The starting design is an antibody Fv against a DUF1573 domain-containing protein from Bacteroidota.

Target: MKKILFFLLAVTFGFVAQAQNKAEIKFVTEEIDYGTIKQGADGLRVFEFKNTGKAPLVISGAASSCGCTVPSYPKDPIAPGATGKIEVKYDTQRVGAIAKTILVTSNATDTPSIALRIKGKVEANN

Starting design: VH: QVQLVQSGAEVKKPGASVKVSCKASGYTFTDYNIHWVRQAPGQGLEWVGWIKPKDGKTFYAQKFRGRVTMTRDTSISTAYMELSRLRSDDTAVYYCARALRPNWYGTVDYWGRGTLVTVSS VL: QAVLTQPPSVSGAPGQRVTISCTGSSSDIPDDSDMHWYQQLPGTAPKLLIYGNNKRPSGVPDRFSGSKSGTSASLAITGLQAEDEADYYCQSWNDNVNDMVFGGGTQLTVL

Computed backbone of the complex, before any changes:
Amino acid sequence: MKKILFFLLAVTFGFVAQAQNKAEIKFVTEEIDYGTIKQGADGLRVFEFKNTGKAPLVISGAASSCGCTVPSYPKDPIAPGATGKIEVKYDTQRVGAIAKTILVTSNATDTPSIALRIKGKVEANN
Amino acid sequence: QVQLVQSGAEVKKPGASVKVSCKASGYTFTDYNIHWVRQAPGQGLEWVGWIKPKDGKTFYAQKFRGRVTMTRDTSISTAYMELSRLRSDDTAVYYCARALRPNWYGTVDYWGRGTLVTVSS
Amino acid sequence: QAVLTQPPSVSGAPGQRVTISCTGSSSDIPDDSDMHWYQQLPGTAPKLLIYGNNKRPSGVPDRFSGSKSGTSASLAITGLQAEDEADYYCQSWNDNVNDMVFGGGTQLTVL
């Protein structure tokens, strides 16, 4: 009786220890090049990702260094295997180089913080 | 109405650690990053790092990585900065400051009054 | 670390215009980086004076203005007053290394 109970507890303990679910995030690309665009061109770009983990992915923030680059992110949890988008709008009235970082934070275990990059150049209108 | 109230002055010996607090009021604490900036006597401003109170994520200036730890307690709207293995050149006023915008980590607008940390043998 | 260079001091008489420069390398101030400015009165914490190159927070008089061209930024103060005697710091964020960078500061003396 006691030996069977100890055996069952050990097996149950082993299963509980192995049943660990983690959220993970994988982007299709972590950098977007606008190329050379004209002043006032469409500044919206999309970073697509997938929850490659086994737990719901919760994005806690998407931020940039200035108001020239406006990120947005899904507020609801992303189910395992599901996809999502980080939308980034650059102010294309700003003539010159594009070189900005968007910091995305989440409950992903391996990559709780990911730096997304945008690059390119805005040319002045004539 | 926005206020950042810091803990009092500290005197420490070389090799010790110090933990400075910054209690926020007048806004939603979890919406804005808290930066830490120090100023040695008669010197300029030096960034130490920031913490995101919503999830506790941190980013430290390279000079302080391995010696600084930033934490927060959202239940009392308080951010903390701990600096270890203190040296005499860590003597400075340590400021906390709130990010200008919720989604913006590039500058700050509201500052605490500062906490003088003196490191002397 | 990255460096933003300011003159150590500037001076002006009451009512005059003064400017304070802030210059970095292209790696310290990329074309799309914003410059911010702080005023620090003696014995006090810094106060945000200009953000996003040229924007004033609520409560900052319009005699303070900022501009940026390439790797150089400038703070201008018109109608100089005795109360403007302070230290002034420029600040940017370097997206290449994810670091907040301050200038060395400029001491403004009102003559």

Numbering is sequential along each chain. Binder residues carry VH or VL, and unprefixed residues belong to the target.

CDR-H3 lies along the target's Ser64–Cys66 loop, pairing backbone with backbone. CDR-H2 covers Ser60, Leu103, Thr105 and Pro112. CDR-L1 meets Arg94 and the strand from Ala97 to Lys100, while CDR-L3 reaches Ser65, Lys100, Thr101 and Arg117. Every structure and effect on binding described here comes from computation, not experiment.

## VL Asn98Leu

Problem: What does VL Asn98Leu do in CDR-L3?

Solution: It is predicted to strengthen binding and becomes the running best. Asparagine only grazes Thr101, whereas leucine rests against it, probably offering the threonine's methyl group a nonpolar partner. VH Asn103 also gains contact with Ala63.

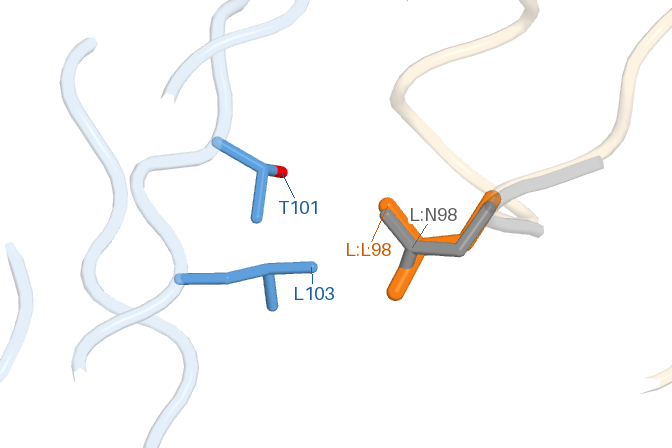
VL Asn98Leu beside Thr101 and Leu103, with the old side chain gray, the new one orange and target residues blue. Each close-up shows one of several predicted models, with close polar atoms joined by dashes; some don't hold up in repeat predictions, and the text doesn't count them.

## VH Asn103Trp

Problem: How does VH Asn103Trp fare in CDR-H3?

Solution: It ranks far worse and is dropped. Tryptophan keeps the backbone hydrogen bond to Ser64 but leaves Ala63 for Gly67, Val70 and Pro71. VH Gly106 loses its bond to Ser65, and VL Asp95 its salt bridge to Lys100. Although other contacts form, the bulky ring seems to unsettle the fit.

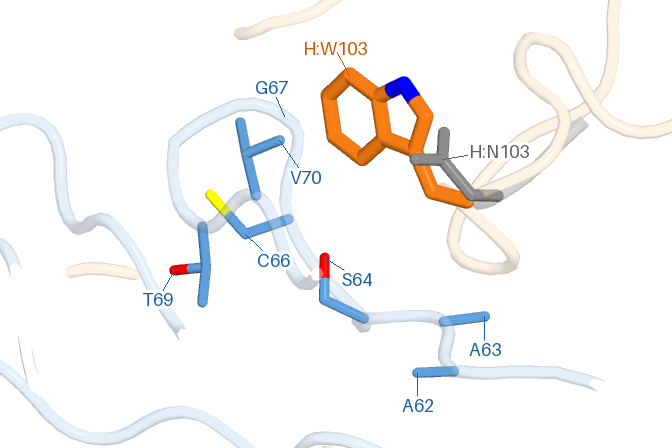
VH Asn103Trp with Ala63, Ser64, Gly67 and Val70.

## VH Lys52Asn and VL Asp34Gln

Problem: What follows from pairing VH Lys52Asn with VL Asp34Gln?

Solution: The variant underperforms in silico, so neither substitution stays. VH position 52, in CDR-H2, only skims the target before and after. In CDR-L1, glutamine trades a salt bridge with Arg94 for contact with Cys66. The lost charge pair is a plausible cause, but it is not tested alone.

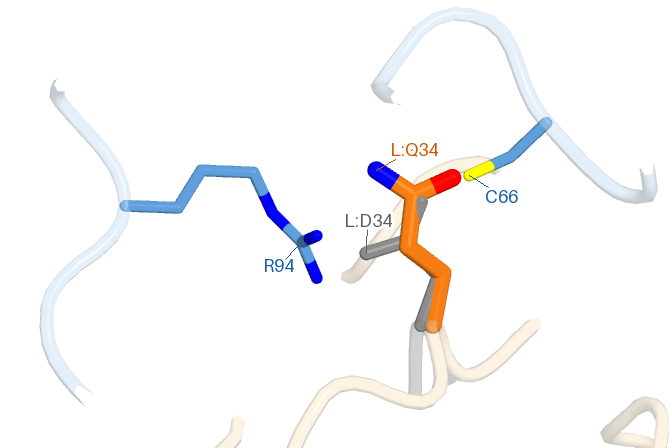
VL Asp34Gln with Cys66 and Arg94.

## VL Asp95Glu

Problem: Does lengthening a CDR-L3 acid with VL Asp95Glu matter?

Solution: The ranking is about the same, and aspartate stays. Glutamate preserves the Ser65 hydrogen bond and Lys100 salt bridge, so either acid appears to serve. Packing against Thr101 and the bond from VL Asn96 to Arg117 disappear without evident cost.

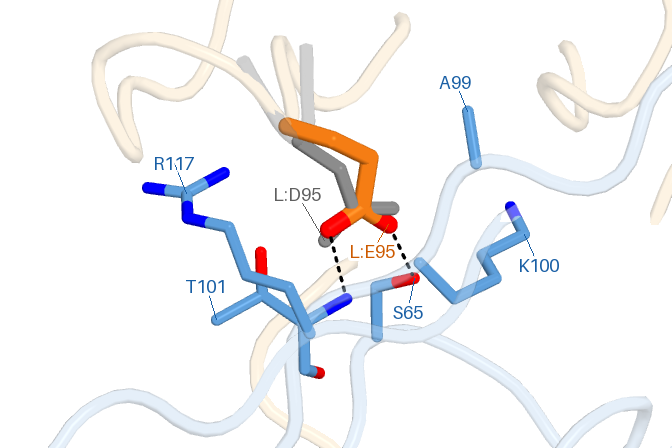
VL Asp95Glu among Ser65, Lys100, Thr101 and Arg117.

## VH Trp104Tyr

Problem: What happens when VH Trp104Tyr puts a smaller ring in CDR-H3?

Solution: Predicted binding is essentially unchanged, and tryptophan remains. It lies against Cys66 and Gly67, while tyrosine lies against Ser65 and Cys66. Either aromatic seems able to cover this loop.

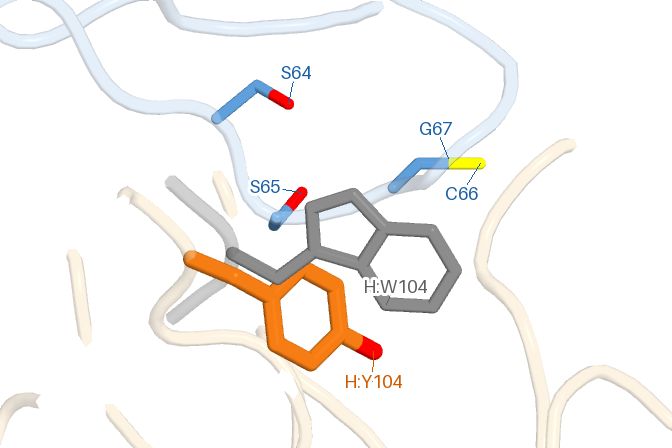
VH Trp104Tyr beside the loop from Ser64 to Gly67.

## VH Tyr105Arg and VL Asp34Asn

Problem: How do VH Tyr105Arg and VL Asp34Asn perform together?

Solution: The variant is predicted to bind far worse and is discarded. Beforehand, the CDR-H3 tyrosine nestles against Ala63, Ser64, Ser65 and Leu103, and the aspartate pairs with Arg94. The variant cannot be placed reliably, so its contacts are unknown. A charge entering an uncharged patch, the loss of Arg94's partner, or both could be responsible.

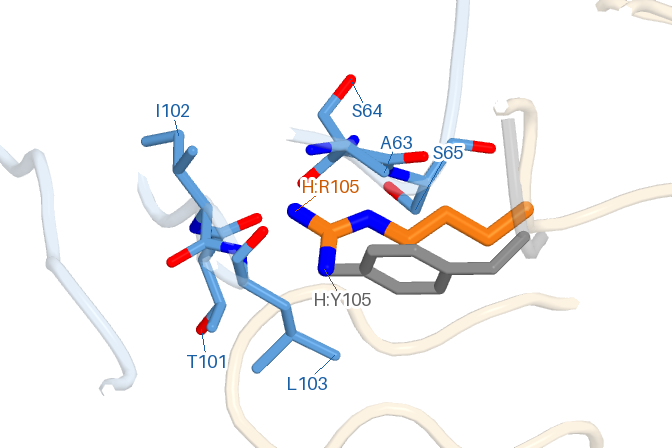
VH Tyr105Arg, laid onto the earlier design's pose, with Ala63, Ser65, Thr101 and Leu103.

## VH Lys54Ser

Problem: What is the effect of VH Lys54Ser in CDR-H2?

Solution: It ranks about level with the running best and is not adopted. Lysine merely brushes Ser60 and Tyr73, and serine makes no lasting contact, so there is apparently little to lose.

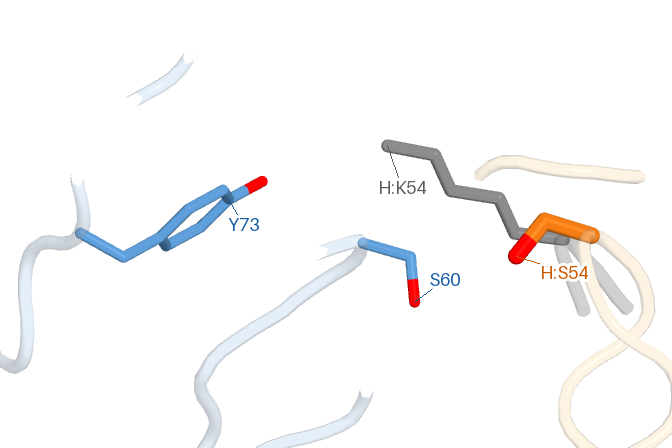
VH Lys54Ser near Ser60 and Tyr73.

## VH Tyr105Val

Problem: How does VH Tyr105Val compare with the running best?

Solution: It is predicted to weaken binding and is set aside. Valine retains the backbone bond to Ser64 but gives up tyrosine's packing against Ala63, Ser64, Ser65 and Leu103, plus its hydrogen bond to the Thr101 backbone. This branched side chain is probably too short to span loop and strand.

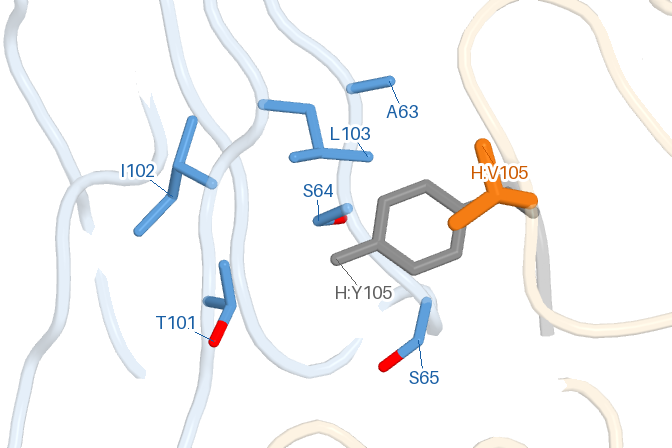
VH Tyr105Val with Ala63, Ser64, Ser65, Thr101 and Leu103.

## VL Asn96Phe

Problem: What comes of VL Asn96Phe in CDR-L3?

Solution: The ranking hardly moves, and asparagine stays. Its hydrogen bond to Arg117 gives way to a glancing contact, while VH Lys52 gains a bond to the Ser60 backbone. As with VL Asp95Glu, this link to Arg117 looks dispensable.

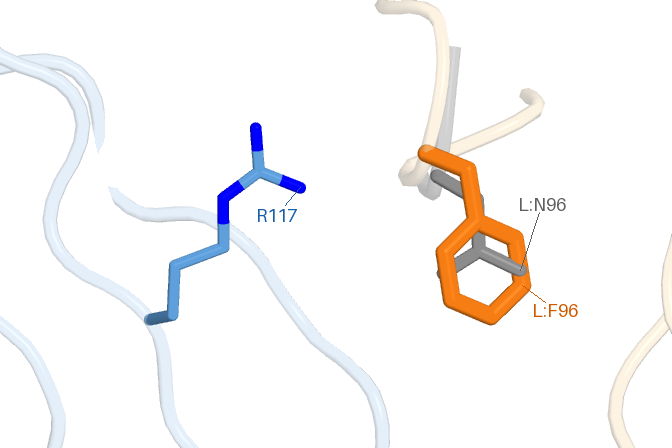
VL Asn96Phe beside Arg117.

## VH Lys52Gln

Problem: What does VH Lys52Gln change in CDR-H2?

Solution: It outperforms the running best in silico and is carried forward. Lysine skims Ser60, Gly61 and Thr105, whereas glutamine hydrogen-bonds to Thr105, and VH Phe59 settles against Leu103. The amide plausibly has just the reach needed, since the shorter asparagine tried earlier makes no such bond.

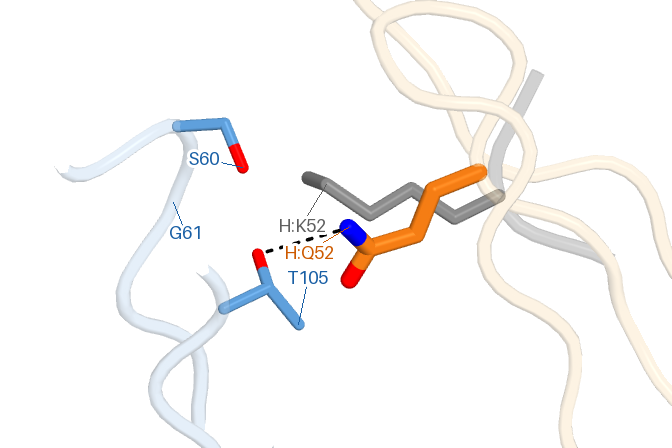
VH Lys52Gln with Ser60, Gly61 and Thr105.

## VH Lys57Ile and VH Tyr105Met

Problem: What results from combining VH Lys57Ile with VH Tyr105Met?

Solution: This variant is predicted to bind better, and both substitutions join the running best. In CDR-H2, isoleucine covers Thr105 and Pro112 as lysine does, but without a charge. Methionine keeps tyrosine's packing partners and rests against Thr101 instead of hydrogen-bonding to it. VH Asn103 gains a bond to the Ala62 backbone, though some polar links go, including the salt bridge from VL Asp95 to Lys100. Nonpolar side chains may suit both patches, but neither substitution can be credited separately.

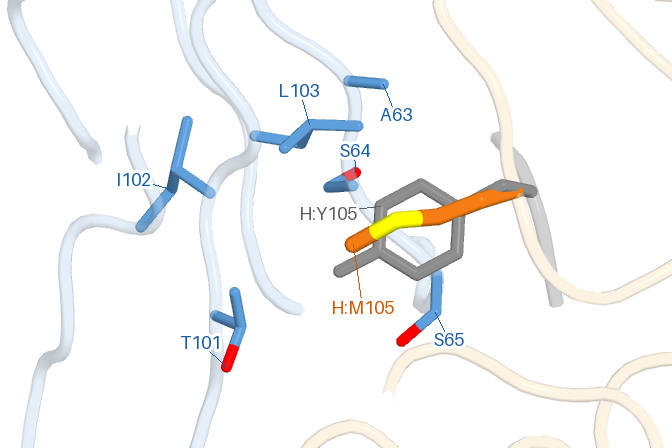
VH Tyr105Met among Ala63, Ser64, Ser65, Thr101 and Leu103.

## VH Asn103Gly

Problem: What if VH Asn103Gly removes this CDR-H3 side chain?

Solution: The design ranks worse, so asparagine is retained. The backbone bond to Ser64 survives, but the packing and hydrogen bond at Ala62 vanish, and VH Trp104 and VH Met105 no longer press against Ser65. Asparagine likely anchors a loop that glycine leaves more flexible.

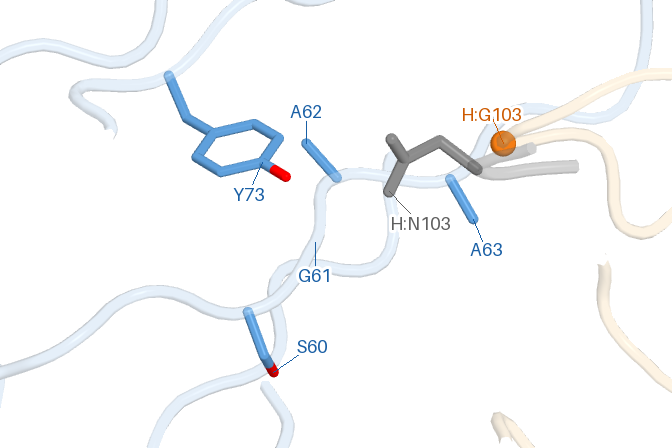
VH Asn103Gly near Gly61, Ala62 and Ala63.

## VH Asp55Glu and VL Asp34Gly

Problem: Where do VH Asp55Glu and VL Asp34Gly leave the design?

Solution: It underperforms by a wide margin in silico, and both are dropped. The longer CDR-H2 acid bonds to Tyr73 instead of Ser60, glycine forfeits the Arg94 salt bridge, and VH Asn103 lets go of Ala62. Both flanks of the site change, so either substitution could be to blame.

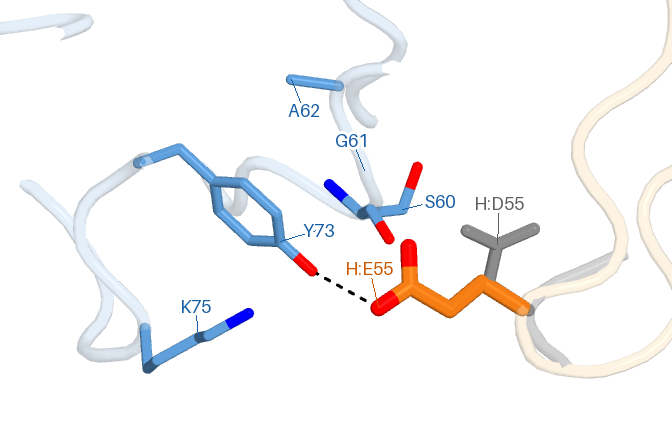
VH Asp55Glu, with the old binder laid onto the new pose, near Ser60, Ala62 and Tyr73.

## VL Asp99Arg

Problem: What does the charge reversal VL Asp99Arg do in CDR-L3?

Solution: It leaves predicted binding about where it is and is not kept. Neither side chain holds a stable contact with the target, which probably explains the indifference.

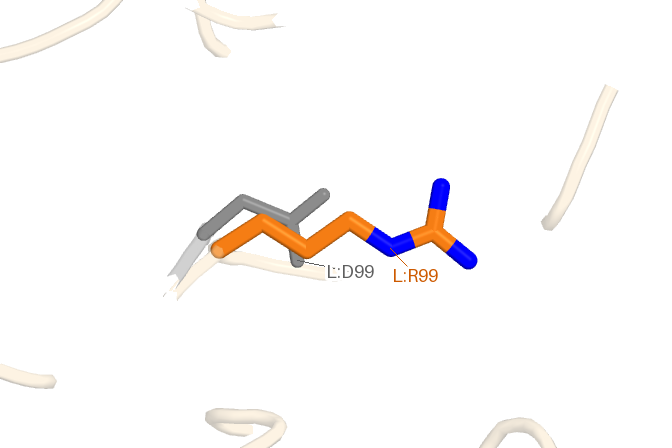
VL Asp99Arg, with no target residue close enough to be drawn.

## VH Trp104Glu

Problem: How does VH Trp104Glu, an acid in place of a ring, fare?

Solution: Binding is predicted to weaken, and tryptophan stays. The ring now covers Ser64 through Gly67, while glutamate touches only Ser65, and VH Asn103 loses Ala62. Given tyrosine's neutral result, this uncharged loop appears to prefer a broad aromatic face.

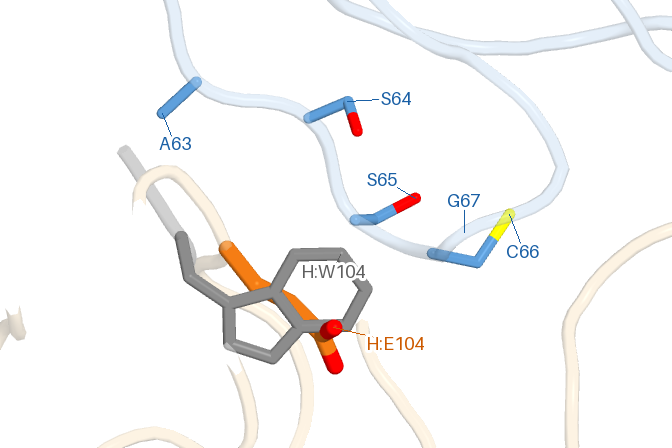
VH Trp104Glu along Ala63 to Gly67.

## VL Asp31Glu

Problem: What is the outcome of VL Asp31Glu in CDR-L1?

Solution: The two designs rank about equally, so the running best stands. Aspartate has no persistent contact here, and glutamate only grazes Gly96 and Ala97, suggesting a peripheral position.

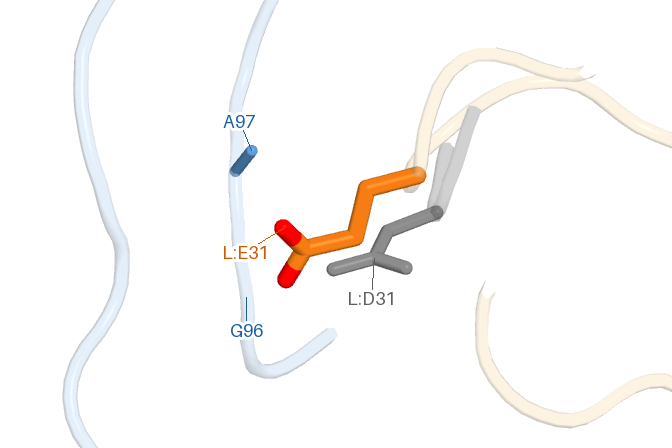
VL Asp31Glu near Gly96 and Ala97.

## VH Trp50Tyr

Problem: How does VH Trp50Tyr in CDR-H2 affect the design?

Solution: It performs much the same in silico and is not adopted. Tyrosine scarcely reaches Leu103, which tryptophan leans against. VL Leu98 shifts from Thr101 to Leu103 and VH Asp55 bonds to Thr105, perhaps compensating.

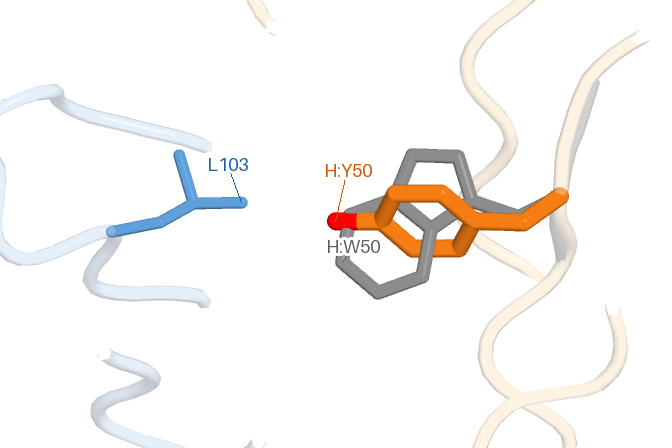
VH Trp50Tyr beside Leu103.

## What this target wants

The overall best design carries VL Asn98Leu, VH Lys52Gln, VH Lys57Ile and VH Tyr105Met. It ranks far better than the start, and its interface is modelled with confidence.

Final design: VH: QVQLVQSGAEVKKPGASVKVSCKASGYTFTDYNIHWVRQAPGQGLEWVGWIQPKDGITFYAQKFRGRVTMTRDTSISTAYMELSRLRSDDTAVYYCARALRPNWMGTVDYWGRGTLVTVSS VL: QAVLTQPPSVSGAPGQRVTISCTGSSSDIPDDSDMHWYQQLPGTAPKLLIYGNNKRPSGVPDRFSGSKSGTSASLAITGLQAEDEADYYCQSWNDNVLDMVFGGGTQLTVL

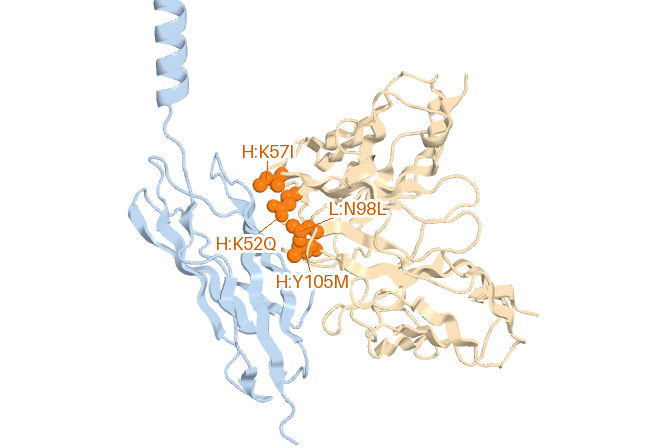
The final complex, with the target pale blue, the binder pale orange and side chains that differ from the start as orange spheres.

The predictions favor a CDR-H3 that pairs its backbone with Ser64 and presents a small amide at VH 103, an aromatic at VH 104 and a long, uncharged side chain at VH 105 that reaches Leu103. Around it, they favor glutamine at VH 52 for Thr105, leucine at VL 98 for Thr101, and possibly isoleucine at VH 57 for Pro112. Either acid suits VL 95.

Aspartates at VL 34, facing Arg94, and VH 55, facing Ser60, look worth keeping, although that evidence comes only from paired substitutions. The predictions argue against tryptophan or glycine at VH 103, an acid at VH 104, and a short or, less certainly, positively charged side chain at VH 105.